# Side-chain replacements in a nanobody against a PTS fructose IIA component

A tyrosine on one helix was the most distinctive residue of the binding site on the target, the PTS system fructose IIA component from Ligilactobacillus. The site also included helical nonpolar residues, glutamates and an acidic tail. All structures and binding changes described here were computed by scoring modelled interfaces, and none was measured.

Target sequence: MLRLIVSSHGKLAEELVESSYMIFGRQDGVFALEFDLDEDLNDIKEKYRTVLAGVPENDQVIFLCDLFGGSPFNGAKAFIDENSKRYGLIGGVNLAMLIEAYVLRQSGKPLAEVVSMLEETGRYGIRRYEAGDDIDDGC

Starting nanobody sequence: QVQLVESGGGLVQPGRSLRLSCAASGYSLSALYRAWYRQAPGKQRELVASINVVGFPTYADSVKGRFTISRDNGKNTVYLQMNSLKPEDTAVYYCNVNYGQYWGQGTQVTVSS

Predicted complex (target, then binder):
């Protein structure tokens, strides 16, 4: 099973996951982790280790972090550096990326391909409106 | 339950175009991932095109540049514009939601002289 760790400064990760459930429905293997004001890099790494202790060794994990290069992101890098076949990492998470992850983890695609497609989806969904544009129905 | 209503199939000459439509009814959650698959006689069903929650399309290599997947605001409908049709495009085309969770009945596309 492909598991998802959403990680952020403050409550953003929790609220993103809850919003995604409103749209897609509840999901197993999704974890929201908070990085707090008084914490450092070692604190977020320990939170990751605690969650991963309950994840089967054969399960893959993608970290979806709020900011590229932030403490949640940098704490996750060590896991990718140790095992890039098991772990993926994206900074700049948004709702579309998270929802797409629920779909793509059912596809059977290799981890590297899923990570690439999530990045593309997250970027593609960020478009400004210009007067006269056709707008697709939202969820 | 999501219901999928397909239309637009038929018999056409090579080089011509067809536009397939798939209208979905039901709760919008099930329409987050829409796709067209096709199955030719004696072959496995294959993905032709897909469109995701933000409108990002994907295509099989065999149809890139000729086929276009799109969706219509307000109609909950997905389209497949098939240009420059070839005999090898002959197949039953299926509308799909969420990686096989819901399927249409299929519509026959036949490309022949």
């Amino acid at each position: 099973m492909l598991r998802l760790i959403v990680s952020s400064h403050g409550k953003l990760a929790e609220e993103l996951v809850e919003s995604s459930y409103m749209i897609f429905g509840r999901q197993d293997g999704v974890f929201a982790l908070e990085f707090d004001l008084d914490e450092d890099l070692n604190d977020i790494k320990e939170k990751y280790r605690t969650v991963l202790a309950g994840v089967p060794e054969n399960d893959q994990v993608i970290f979806l972090c709020d900011l590229f290069g932030g403490s949640p992101f940098n704490g996750a890098k060590a896991f990718i550096d140790e095992n890039s076949k098991r772990y993926g990492l994206i900074g700049g998470v948004n709702l579309a990326m998270l929802i797409e992850a629920y779909v793509l983890r059912q596809s059977g695609k290799p981890l590297a391909e899923v990570v690439s497609m999530l990045e593309e989806t997250g970027r593609y969904g960020i478009r400004r409106y210009e007067a006269g544009d056709d707008i697709d129905d939202g969820c | 339950q999501v219901q999928l209503v397909e239309s637009g199939g038929g018999l056409v000459q090579p080089g011509r175009s067809l536009r397939l439509s798939c209208a979905a009814s039901g709760y919008s959650l099930s329409a987050l991932y829409r796709a067209w698959y096709r199955q030719a006689p004696g072959k496995q069903r294959e993905l032709v095109a897909s469109i995701n929650v933000v409108g990002f399309p994907t295509y099989a290599d065999s149809v890139k540049g000729r086929f276009t997947i799109s969706r219509d605001n307000g109609k909950n409908t997905v389209y497949l514009q098939m240009n420059s049709l070839k005999p090898e495009d002959t197949a039953v085309y299926y509308c799909n939601v969420n990686y096989g969770q819901y399927w249409g009945q299929g519509t026959q596309v036949t490309v022949s002289s």

Numbering is sequential along each chain and follows no antibody scheme. In the starting nanobody, CDR1 residues L29 and L32 lay against target I23, with L32 also reaching F24, and Y33 met target V103. In CDR2, N52 touched target E100 and hydrogen-bonded to T121, V53 met target I99, and F56 covered target E120 and the tyrosine, Y124. Binder V54 rested on target T121, Y124 and G125, with a backbone hydrogen bond to R127. CDR3 residue Y99 lay across target V103, L104 and S107.

Each mutant was built on and compared with the baseline, the best design up to that point. Replacements always refer to the binder.

## G55T/Y99L

G55T/Y99L was predicted to bind more weakly than the starting design, which remained the baseline. G55 had only grazed target Y124, whereas Y99 had covered target V103, L104 and S107. The mutant could not be placed reliably, so its contacts were unknown. Losing the broad aromatic ring or adding a branched side chain to the CDR2 loop could each have been responsible.

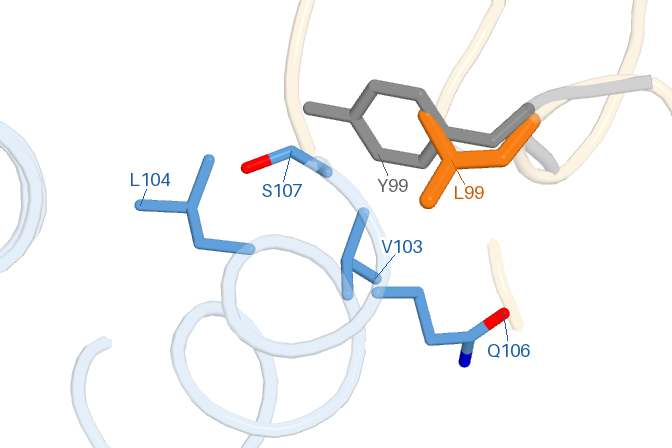
Y99L near target V103, L104, Q106 and S107, with the mutant laid onto the earlier pose, the old side chain in gray, the new one in orange and target residues in blue. Throughout, dashed lines are the polar contacts of just the one model drawn; only those that persist from model to model count as bonds in the text.

## G55K

G55K alone was predicted to be harmless but no improvement, and it was not kept. Where glycine had brushed target Y124, lysine formed a salt bridge with target D136. However, binder V54 lost its backbone hydrogen bond to target R127, and the two changes may have cancelled.

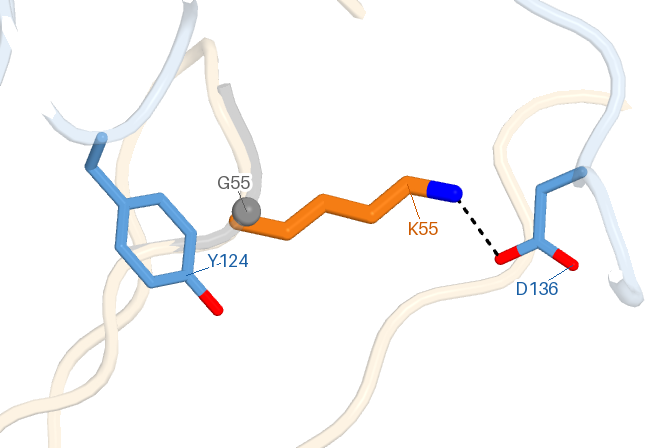
G55K with target Y124 and D136.

## L32F/V53F

The L32F/V53F mutant was superior by the score and became the baseline. F32 kept the leucine's contacts with target I23 and F24 and extended to I99 and V103. F53 retained target I99 and added A96 and E100, although binder V54 slipped off target T121. The larger side chains probably covered this mostly nonpolar surface more fully, but their separate contributions were not resolved.

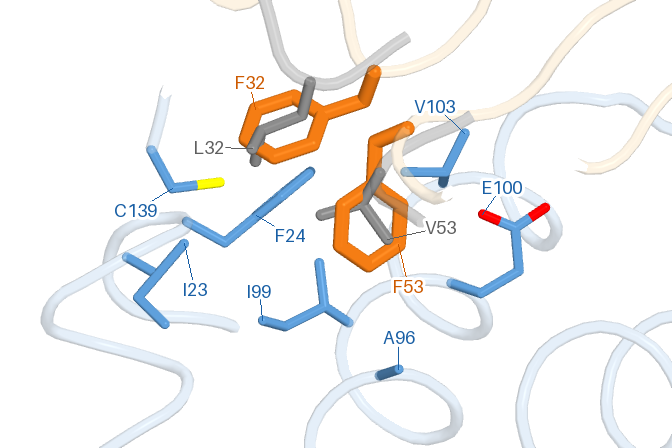
L32F/V53F with target I23, F24, A96, I99, E100, V103 and C139.

## P57I

P57I was computed to be strongly unfavorable and was discarded. This CDR2 proline had made no consistent contact with the target, and the mutant had no trustworthy binding orientation. Contacts therefore did not explain the result. Proline restricts the backbone, so an effect on loop shape in this particular baseline was possible.

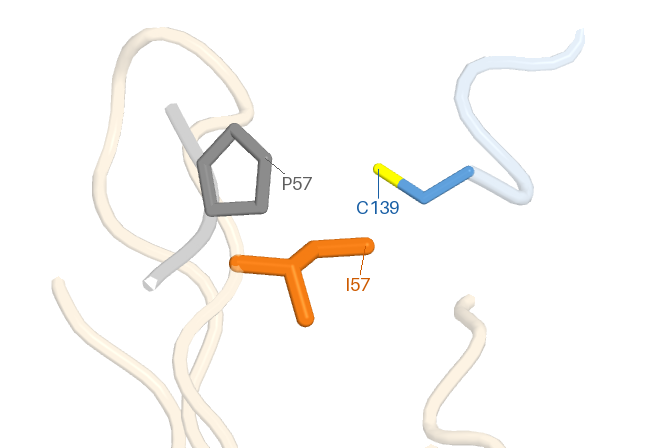
P57I with target C139.

## F56L

With F56L, the nanobody was expected to be a stronger binder, and the replacement was carried forward. Leucine lay against target E120 and Y124, just as phenylalanine had. The unchanged partners offered no explanation, though a smaller, more flexible nonpolar side chain may have fitted better beside the tyrosine ring.

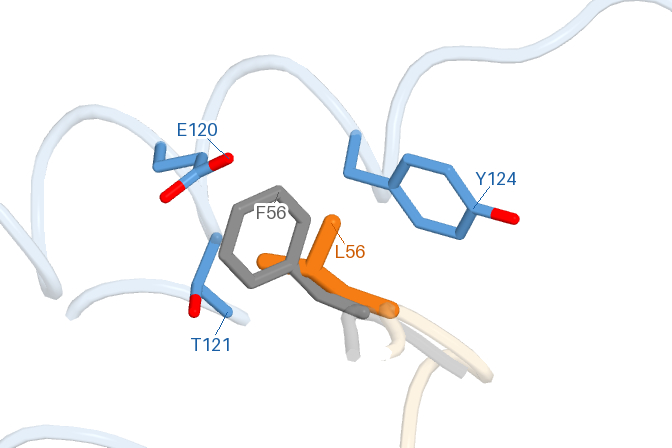
F56L with target E120, T121 and Y124.

## N52Y/F53Y

N52Y/F53Y was far inferior by the score, leaving the baseline unchanged. N52 had touched target E100 and hydrogen-bonded to T121, while F53 had rested on target A96, I99 and E100. No dependable arrangement emerged for the mutant. A bulky ring at 52 may have crowded the interface, or the added hydroxyl at 53 may have suited its largely nonpolar surroundings poorly.

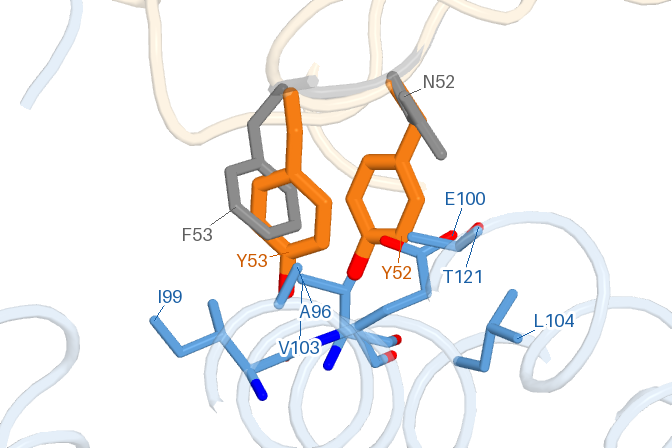
N52Y/F53Y laid onto the earlier pose, with target A96, I99, E100, V103, L104 and T121.

## L56P

L56P was predicted to be very harmful and was dropped. Leucine had covered target E120 and Y124, whereas the proline mutant could not be positioned with confidence. Proline has less reach, lacks an amide hydrogen and constrains the backbone, any of which could have disturbed this part of CDR2.

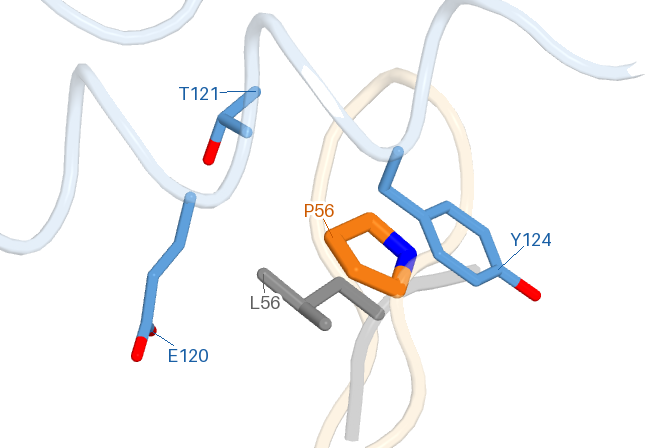
L56P with target E120, T121 and Y124.

## T58K

The T58K mutant was predicted to bind more tightly and became the baseline. Threonine at this CDR2 position had no lasting partner, while lysine formed a salt bridge with target E120. Its length and positive charge apparently let it reach the acid, and no other contact was given up in exchange.

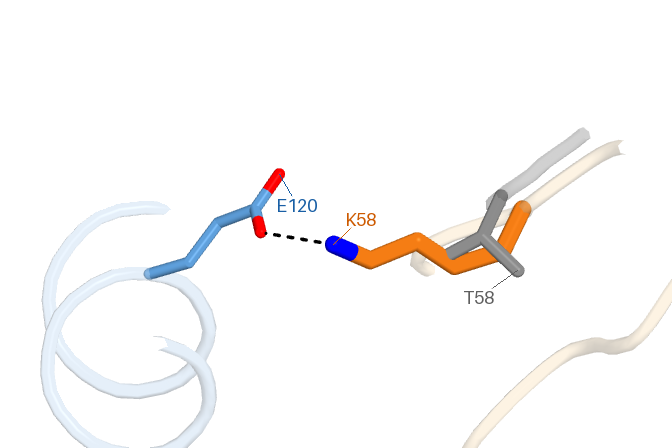
T58K with target E120.

## F53L/P57I

Together, F53L and P57I were computed to be favorable, and both were retained. L53 met the same target residues as F53, namely A96, I99 and E100. P57 had skimmed target Y124 in this baseline, and I57 had no regular partner. The gains appeared in CDR3, where N98 met target V103 and Y99 both touched and hydrogen-bonded to target E100.

A smaller residue at 53 may have let the nanobody settle differently, but neither replacement could be credited alone. P57I had scored very poorly in an earlier baseline, so its effect seemed to depend on its neighbors.

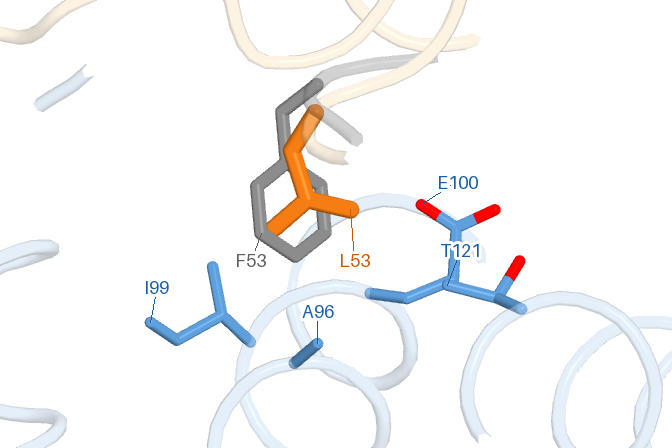
F53L with target A96, I99, E100 and T121.

## L29F

L29F left the score essentially unchanged and was not adopted. Although L29 had touched target I23 in the starting design, it no longer engaged the target consistently, and neither did phenylalanine. Extra nonpolar bulk presumably had nothing to cover here.

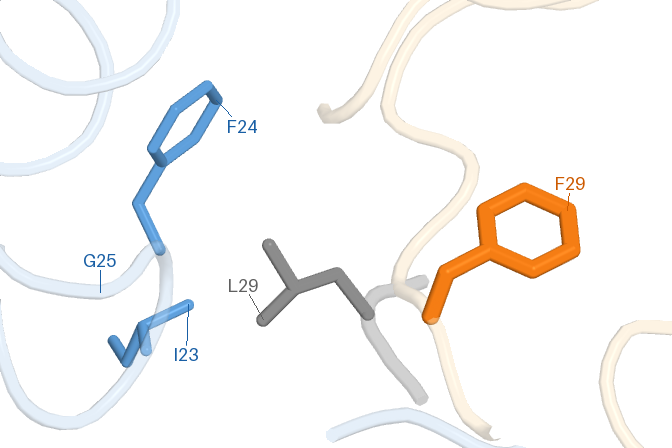
L29F with target I23, F24 and G25.

## N52R/G55E

N52R/G55E was expected to be a weaker binder, so the baseline stood. Arginine preserved the hydrogen bond to target T121, formed salt bridges with E100 and E120, and lay against M117 while hydrogen-bonding to its backbone. Position 55, previously just touching target Y124, now placed a negative charge near target D137. Binder V54 lost target T121, Y99 no longer rested against target E100, and framework R71 lost a salt bridge with target D136.

Repulsion from the acidic tail may have outweighed the arginine's new bonds, although the arginine could itself have displaced its neighbors.

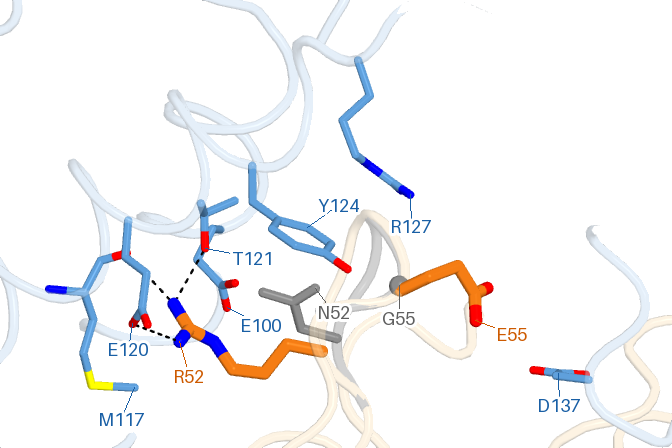
N52R/G55E with target E100, M117, E120, T121, Y124, R127 and D137.

## L56V/Y99K

The score rated L56V/Y99K far inferior, and it was rejected. L56 had covered target E120 and Y124. Y99 had hydrogen-bonded to target E100 and spread over it and V103, L104, S107, K109 and M117. The mutant's placement was too uncertain to assign contacts. Valine may have been too short, while lysine removed the ring and could have brought like charge near target K109.

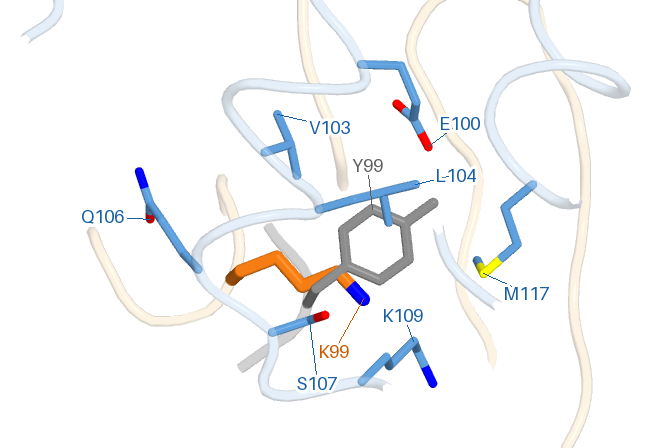
Y99K with target E100, V103, L104, Q106, S107, K109 and M117.

## Y99H

Y99H was predicted to be harmful and was not kept. Histidine still met target V103, L104 and S107, but it lost the tyrosine's hydrogen bond to E100 and its contacts with E100, K109 and M117. The smaller ring apparently could not span the whole patch.

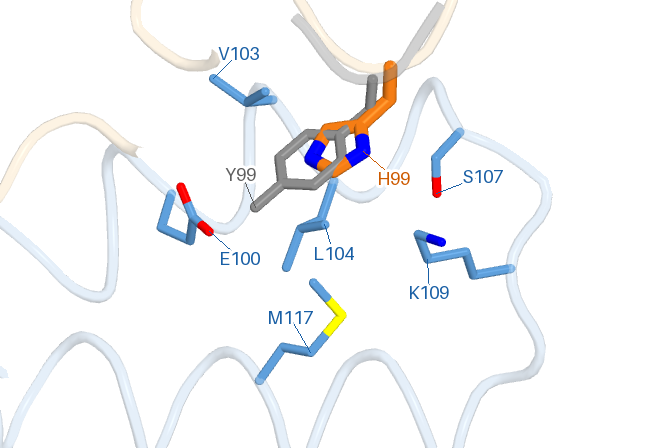
Y99H with target E100, V103, L104, S107, K109 and M117.

## V54T/L56A

Much weaker binding was predicted for V54T/L56A, and the baseline was retained. T54 kept target Y124, G125 and the backbone hydrogen bond to R127, but lost T121. A56 still touched target Y124 but no longer reached E120. Both replacements reduced the nonpolar surface offered to this helix, a plausible cause that could not be apportioned between them.

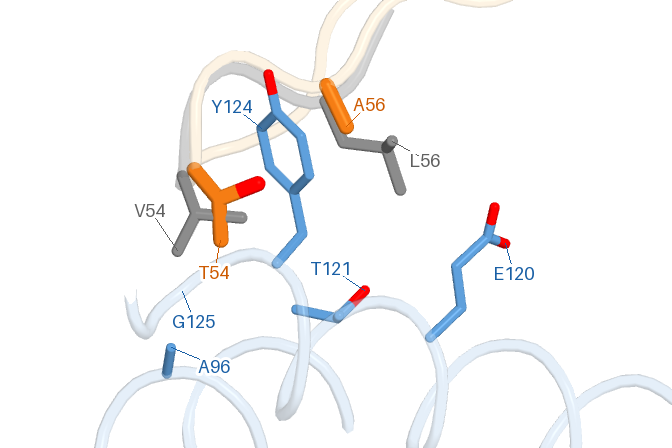
V54T/L56A with target A96, E120, T121, Y124 and G125.

## Y99G

Y99G was computed to be highly unfavorable and was discarded. Glycine made only glancing contact with target V103 and Q106, in place of the tyrosine's broad coverage and hydrogen bond. The interface also shifted: F32 lost target I99 and V103, and V54 lost target T121. Binder Y33, N52 and N98 gained target V103, E100 and F24, respectively, without making up the deficit. Y99 thus appeared to steady the whole arrangement.

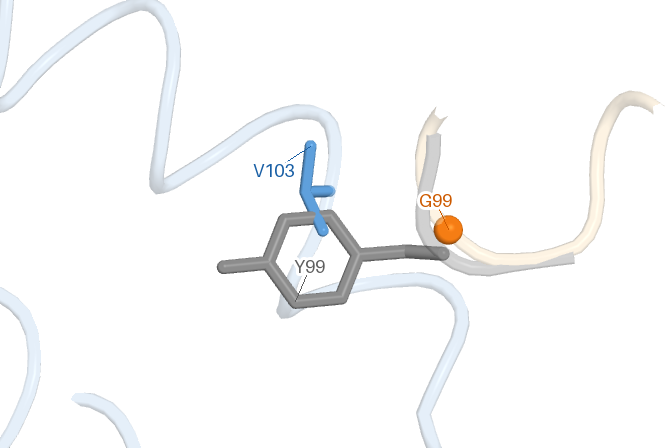
Y99G with target V103, with the old binder laid onto the new pose.

## The resulting design and the target's preferences

The best design carried L32F/V53L/F56L/P57I/T58K and was predicted to bind much more tightly than the start. Its interface was modelled with moderate confidence.

Final nanobody sequence: QVQLVESGGGLVQPGRSLRLSCAASGYSLSAFYRAWYRQAPGKQRELVASINLVGLIKYADSVKGRFTISRDNGKNTVYLQMNSLKPEDTAVYYCNVNYGQYWGQGTQVTVSS

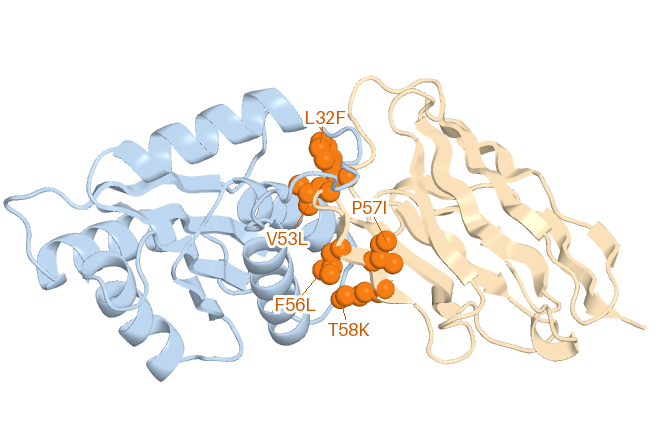
The whole final complex, with the target in pale blue, the binder in pale orange and side chains that differ from the start as orange spheres.

The predictions favored nonpolar coverage of the target's helices. Binder F32 spanned target I23, F24, I99, V103 and C139, while L53 covered A96, I99 and E100. Medium-sized aliphatic residues, V54 and L56, suited the surface around target Y124. Tyrosine was preferred at binder position 99, where it combined a broad ring with a hydrogen bond to target E100, and every mutant lacking it scored worse.

Polar contacts completed the modelled interface. Lysine at binder position 58 was favored opposite target E120, and N52 hydrogen-bonded to target T121. In the framework, R71 paired with target D136 and N73 hydrogen-bonded to the backbone of D137.

The predictions argued against shrinking Y99 or placing proline at 56. Paired replacements also cautioned, less conclusively, against short side chains at 56, a polar one at 54, tyrosines at 52 and 53, and negative charge at 55 beside the acidic tail. Isoleucine at 57 was favored only in a design that also had L53, L56 and K58. Added salt bridges brought no predicted gain when existing contacts were lost along with them.